Engineer: The target is a thioredoxin fold domain-containing protein from Lacisediminimonas.

Target sequence: MRSRTAWWHWAMLLFACAPAAFAGQTMLPHPSDLRQEAALVQRWGEPLVILFSMPDCSYCPEVRTNYLAPLVRSAAGKPGPVIREIDITSQQPMRGFRGEALTAAQFSRNYKIRVSPTVLMLDQDGTVLTEPLVGSGMGGFYGAYLDRALQSAQAGLQARRKAGVQ

Starting nanobody sequence: QVQLQESGGGVVGPGGSLRLACAFSGRTFSDYNMAWFRQTPGEERDFVAAIQAIGGITSYGDFVEGRFTITRDNAKNTVNLQMNFLKPEDTADYYCAASHPSSHSEADIYWGQGTQVTVSS

Co-folded model of the target and the binder:
Amino acid sequence: MRSRTAWWHWAMLLFACAPAAFAGQTMLPHPSDLRQEAALVQRWGEPLVILFSMPDCSYCPEVRTNYLAPLVRSAAGKPGPVIREIDITSQQPMRGFRGEALTAAQFSRNYKIRVSPTVLMLDQDGTVLTEPLVGSGMGGFYGAYLDRALQSAQAGLQARRKAGVQ
Amino acid sequence: QVQLQESGGGVVGPGGSLRLACAFSGRTFSDYNMAWFRQTPGEERDFVAAIQAIGGITSYGDFVEGRFTITRDNAKNTVNLQMNFLKPEDTADYYCAASHPSSHSEADIYWGQGTQVTVSS
């Protein structure tokens, strides 16, 4: 009978779909040594974009998956924004823009990051290029805010390069 | 169902002023983030200004350069855009938009029908 084989086939399809739907929960790359990111910023003339996150951040998956990860994919080894993520609660070791030993938490405190998500856009020296995106209370408007901030950061970085500030 | 109705568009000379208003109905206005976008023919919508439901935090597009001010009046269920020192480049259809803070998708944005602003010499 067709209904017995179709029912079993239908159940198999449901199991196969569920795990793949949420694979995008993986954190963006953590910067172990910001001198490496600074070199990319300088080479490409594109800003460093850092998502400051934490484990209990309900909006961080949205920012990561729908707004920042696509920028990583569209760059695909070409010049583009350098996208990284820092957990503001983590004691994970890292090195700062001058090679100084820090934890992720200490680095976050140095930029006075108090809210997650926060997106910060930096030049190769760790100088803030545009107003940070703090929180996610903008709802569906977040993408417009991010696009504007990125354009502003790119323009600011290019202006500094032409003036010889770097 | 959220309904948005813009008003206050029109024709004005360079350097002039206009005040746009957007009437919100259908849900609790004070729960919603409000924004203005603009669009010229053949171009994508540009972000003009937004005001958050919580805290009244405002943000503006770079081209605004301090010339526009967004405000909300929760008693009247309106959001306004005061536009000063208007330039011919400000000529566009202006759209009111609403989004709940817990929304995570651009597909959940409510849009008005638009109001035309024309700045001509």

Analyst: All structures and binding outcomes here are computer predictions, not measurements.

Engineer: The binder's Ser102, in CDR3, has no steady target contact. Is the S102W variant predicted to bind more strongly?

Analyst: No, it is predicted to bind far more weakly, with no reliable bound arrangement. Tryptophan may be too bulky for this part of the loop.

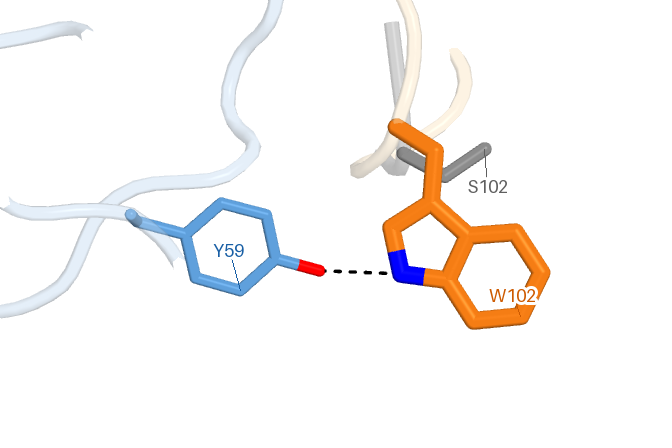
S102W near target Tyr59, with the old side chain gray, the new one orange and target residues blue. Only one of the repeated predictions is pictured each time, with dashes for its possible hydrogen bonds; the text follows the consensus of the predictions, so the two can differ.

Engineer: Glu106 in CDR3 grazes target Tyr67, Gly140 and Gly143. True or false: E106H strengthens predicted binding.

Analyst: False; predicted binding gets much weaker, and the binder's placement becomes uncertain. Such light contacts don't explain that, though the glutamate may help shape the loop.

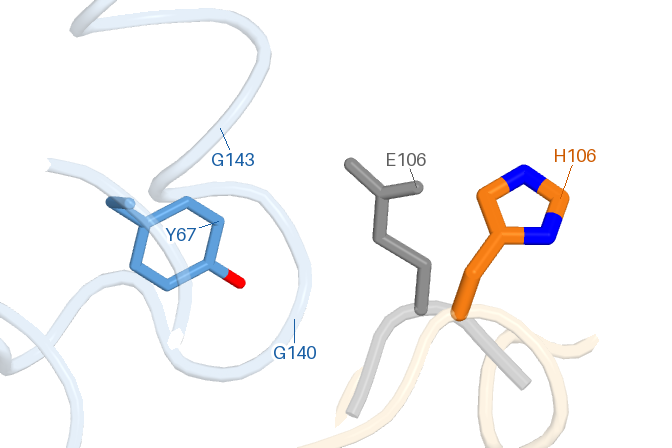
E106H overlaid on the baseline pose, with target Tyr67, Gly140 and Gly143.

Engineer: Met34 in CDR1 only brushes target Phe141. Does M34I make a better or a worse binder?

Analyst: A better one, as modelled, and it becomes the baseline. Ile34 still hardly meets Phe141, but binder Pro101 now rests against target Gly137. Position 34 usually faces a nanobody's core, so isoleucine may help indirectly by settling the loops.

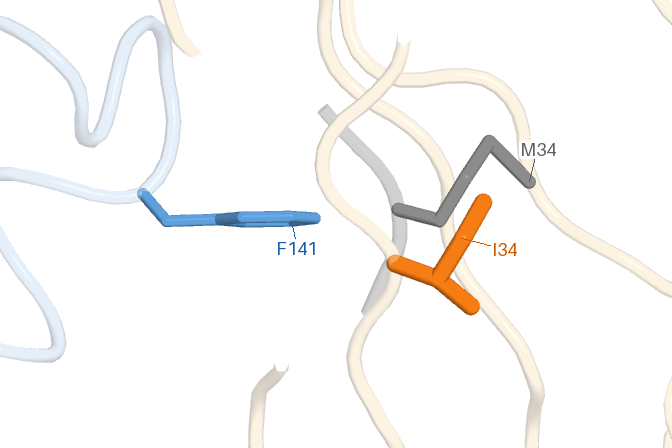
M34I beside target Phe141.

Engineer: Ala50 in CDR2 sits against target Tyr145. Does A50T improve complementarity?

Analyst: No, predicted binding worsens sharply, and no convincing complex forms. Threonine's branched, polar side chain probably crowds a spot where a methyl group fits against the ring.

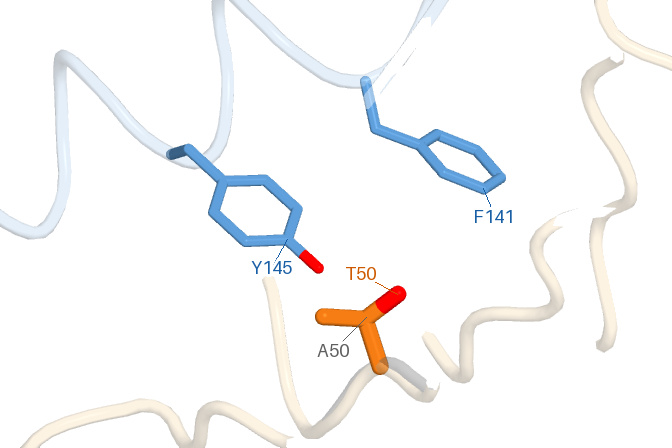
A50T overlaid on the baseline pose, with target Phe141 and Tyr145.

Engineer: Ala97, at the base of CDR3, contacts target Phe141. Is A97L predicted to bind more strongly?

Analyst: No, it is expected to bind far more weakly, without a dependable docking position. Leucine generally suits aromatic neighbors, but here it may take the space Phe141 needs.

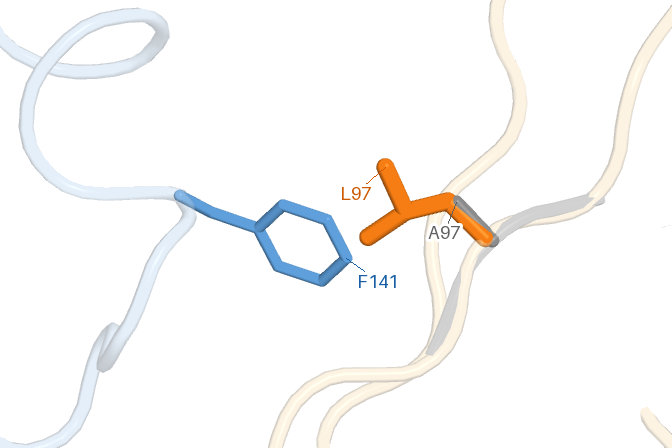
A97L overlaid on the baseline pose, with target Phe141.

Engineer: Ser99 in CDR3 hydrogen-bonds to the target's Gly140 backbone and lies against its Phe141. True or false: S99F strengthens predicted binding.

Analyst: False; computed binding falls steeply, leaving the complex ill-defined. Phenylalanine removes the hydroxyl and adds a large ring, and either could be responsible.

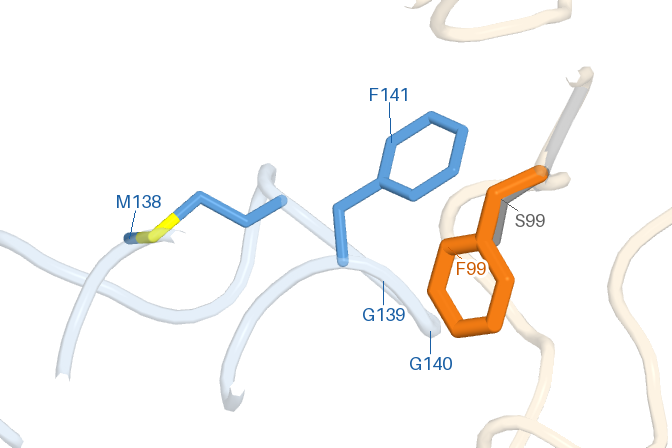
S99F overlaid on the baseline pose, with target Met138 through Phe141.

Engineer: Could you assess whether S99T, at that same hydrogen-bonding serine, makes a better or a worse binder?

Analyst: A far worse one in the prediction, again with no trustworthy placement. Threonine keeps a hydroxyl, which suggests that even one extra methyl disturbs the fit or the hydrogen bond's geometry.

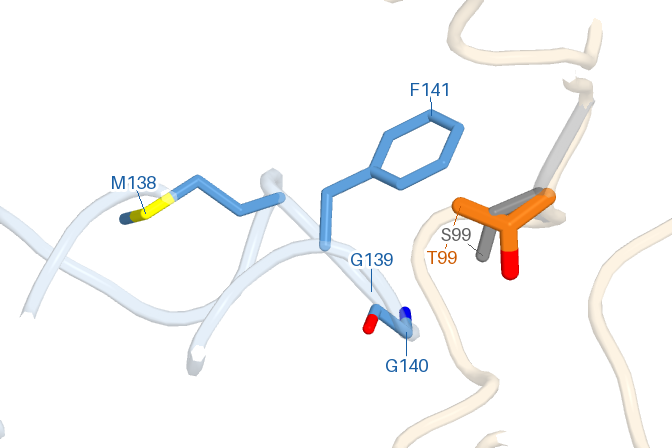
S99T overlaid on the baseline pose, with target Met138 through Phe141.

Engineer: Gln52 in CDR2 skims target Gly137, Met138 and Tyr145. Does Q52V improve the fit?

Analyst: No, modelled binding is much worse, and no clear binding mode emerges. The faint contacts leave the cause open; a short, branched side chain might alter CDR2's shape.

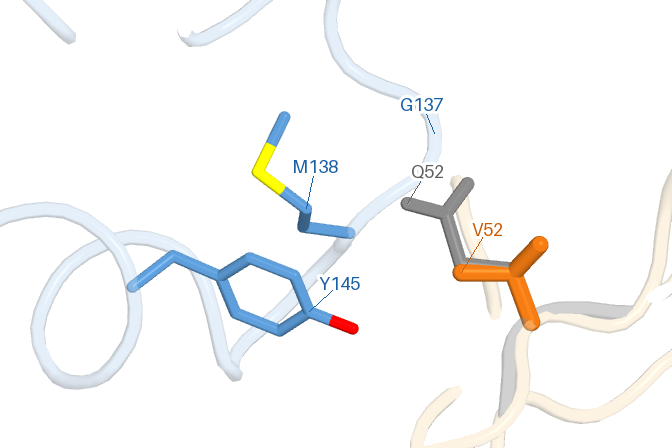
Q52V overlaid on the baseline pose, with target Gly137, Met138 and Tyr145.

Engineer: Ala98 in CDR3 has only marginal contact with target Phe141. Is A98W predicted to bind more strongly?

Analyst: No, far more weakly, and the predicted arrangement is unreliable. Tryptophan may displace the binder's neighboring Ala97 and Ser99, which both meet Phe141.

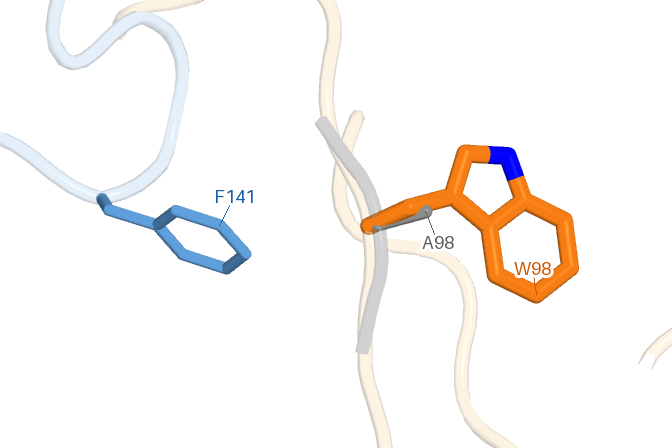
A98W overlaid on the baseline pose, with target Phe141.

Engineer: True or false: A98Y, at that same lightly engaged alanine, strengthens predicted binding.

Analyst: False; predicted binding gets weaker. Tyr98 still just grazes target Phe141, while binder Pro101 loses its contact with target Gly137. Bulk here seems to distort CDR3, tyrosine less severely than tryptophan.

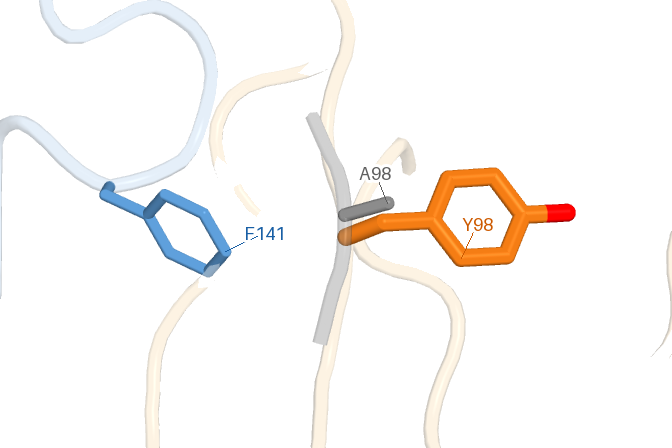
A98Y beside target Phe141.

Engineer: Back to binder Ala97, against target Phe141. Does A97F make a better or a worse binder?

Analyst: A much worse binder by prediction, with no credible docking. There is probably too little room for the two rings to stack.

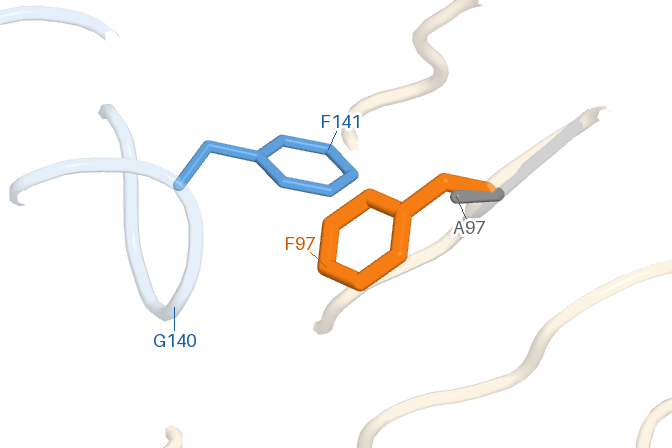
A97F overlaid on the baseline pose, with target Gly140 and Phe141.

Engineer: His104 in CDR3 rests against target Tyr59 and Glu62. Does H104L improve complementarity?

Analyst: Yes, predicted binding improves greatly, making M34I/H104L the baseline. Leu104 keeps both contacts, adds target Ser136, Gly139 and Tyr142, and hydrogen-bonds through its backbone to target Tyr67. A flexible, nonpolar side chain probably fits between these tyrosines and the glycine-rich loop better than a polar ring does.

Elsewhere, binder Asn33 gains packing against target Met138, binder Ser59 hydrogen-bonds to target Arg148, and the binder's Ser102 backbone bonds to target Tyr59. Binder Phe47 loses its packing against Arg148.

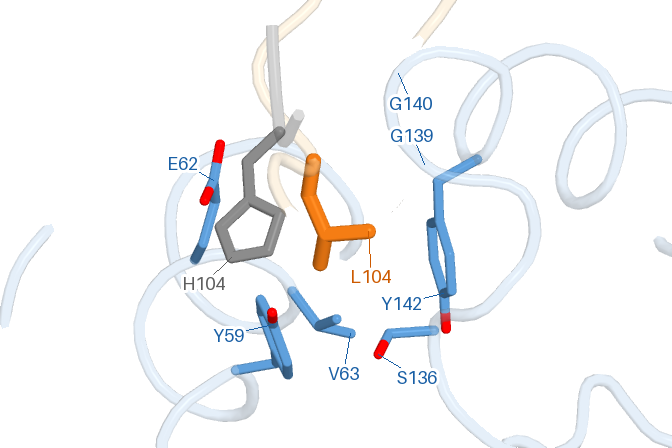
H104L among target Tyr59, Glu62, Ser136, Gly139 and Tyr142.

Engineer: With the binder's Leu104 in that pocket, is L104Y predicted to bind more strongly?

Analyst: No, it is predicted to bind far more weakly. Tyr104 keeps leucine's contacts, adding target Val63 and a hydrogen bond to the target's Gly135 backbone. But binder Asn33 loses its packing against target Met138, binder Ser102 loses its bond to target Tyr59, and binder Phe47 trades target Tyr145 for Arg148. The larger ring may shift the whole binder, gaining local contacts at the expense of the wider fit.

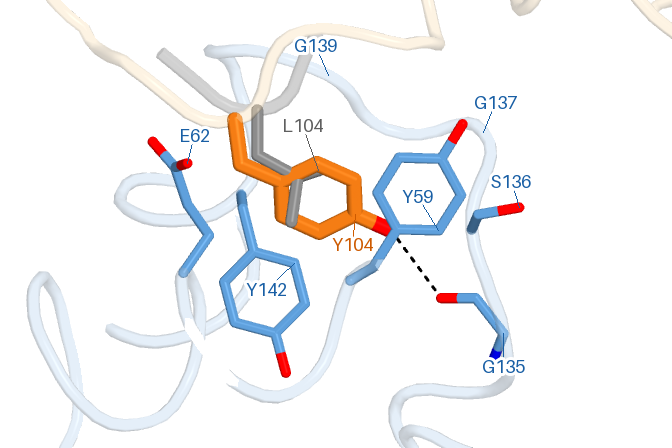
L104Y among target Tyr59, Glu62, Gly135, Ser136, Gly139 and Tyr142.

Engineer: Pro101 in CDR3 leans on target Gly137. True or false: P101Y strengthens predicted binding.

Analyst: False; computed binding is essentially unchanged, so proline stays. Tyr101 only brushes target Ser136 and Gly139, while binder Gln52 settles against target Gly137 and Met138, perhaps compensating.

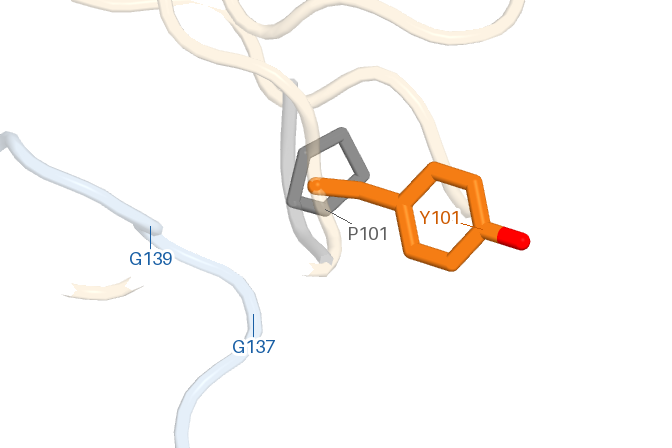
P101Y near target Gly137 and Gly139.

Engineer: Binder Ala97 still meets target Phe141. Does A97I make this baseline better or worse?

Analyst: Far worse, as predicted, with its placement unresolved. Leucine, phenylalanine and isoleucine all fare badly here, which points to a size limit.

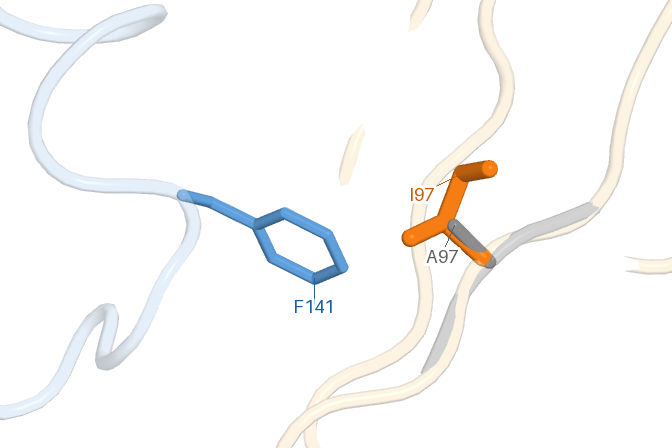
A97I overlaid on the baseline pose, with target Phe141.

Engineer: Ile34 in CDR1 scarcely reaches target Phe141. Does I34P improve the fit?

Analyst: No, predicted binding worsens. Pro34 keeps the faint contact, but packing is lost between binder Asn33 and target Met138, and between binder Phe47 and target Tyr145. Proline restricts the backbone and lacks an amide hydrogen, so it may distort the supporting strand.

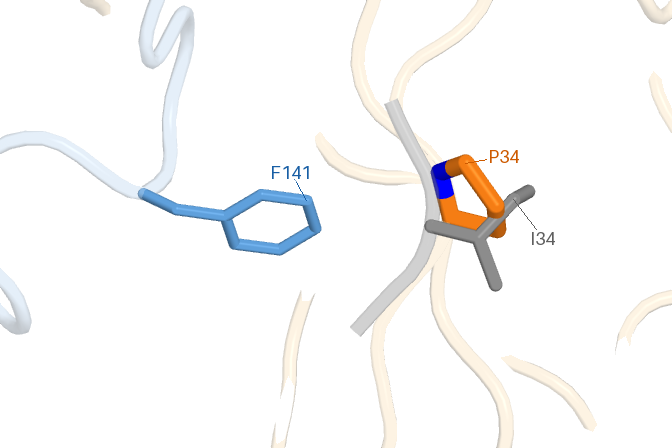
I34P beside target Phe141.

Engineer: Ser105 in CDR3 hydrogen-bonds through its backbone to target Glu62. Is S105A predicted to bind more strongly?

Analyst: No, predicted binding is comparable, and serine stays. Alanine makes the same backbone bond, so the hydroxyl seems dispensable.

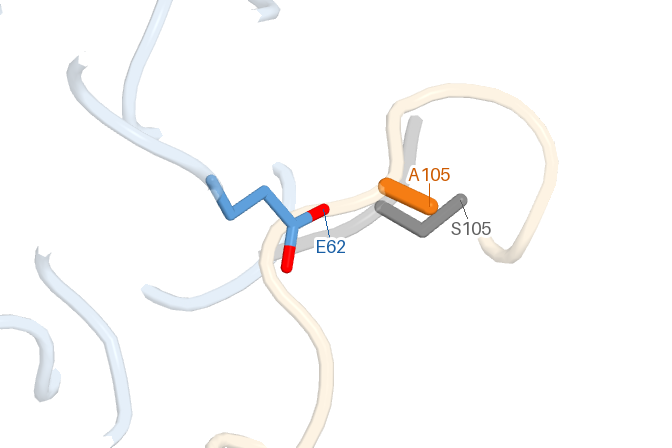
S105A beside target Glu62.

Engineer: The binder's Ser102 now makes a backbone hydrogen bond to target Tyr59. True or false: S102V strengthens predicted binding.

Analyst: False; modelled binding is about the same, and the baseline stands. Valine preserves that bond. A modest side chain seems acceptable here, unlike tryptophan in the starting design.

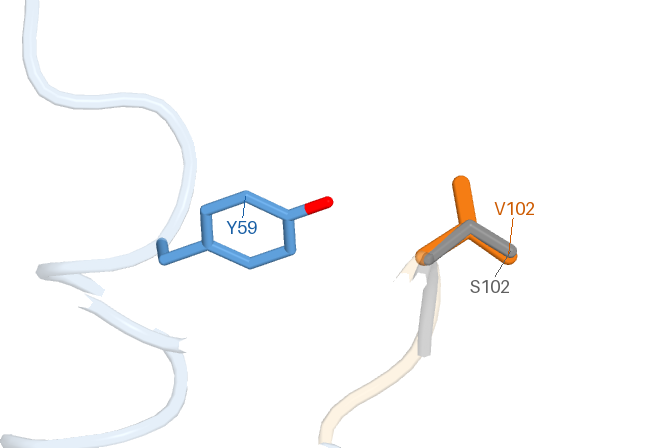
S102V beside target Tyr59.

Engineer: Which design is best overall?

Analyst: The one with the mutations M34I/H104L, predicted to bind far better than the start, with a confidently modelled interface.

Final sequence: QVQLQESGGGVVGPGGSLRLACAFSGRTFSDYNIAWFRQTPGEERDFVAAIQAIGGITSYGDFVEGRFTITRDNAKNTVNLQMNFLKPEDTADYYCAASHPSSLSEADIYWGQGTQVTVSS

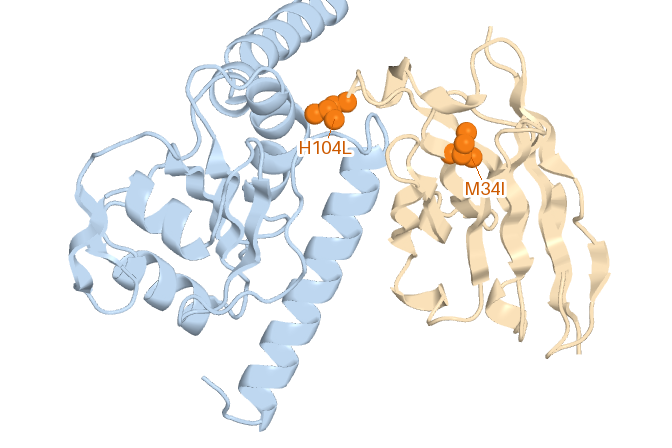
The final complex, with the target pale blue, the binder pale orange and the M34I/H104L side chains as orange spheres.

Engineer: What does this target want from a binder?

Analyst: The predictions favor a close fit around target Phe141, supplied by binder Asn33, Ala35, Phe37, Ala97, Ser99 and Ile109. The small polar side chains of Asn33 and Ser99 also hydrogen-bond to the backbone of the target's glycine-rich loop. Along the adjoining helix, binder Phe47, Ala50 and Ser59 meet target Tyr145, while target Arg148 takes a salt bridge from binder Asp62 and hydrogen bonds from binder Ser59 and the Tyr60 backbone.

On the binder, the predictions prefer leucine to histidine or tyrosine at 104, and isoleucine to methionine or proline at 34. Positions 101, 102 and 105 tolerate some change without benefit. The predictions favor keeping alanine at 50, 97 and 98 and serine at 99, and warn against Q52V and E106H despite the light contacts there. Above all, they argue against adding bulk around the target's Phe141 and Tyr145, whose rings appear to need the room that small side chains leave.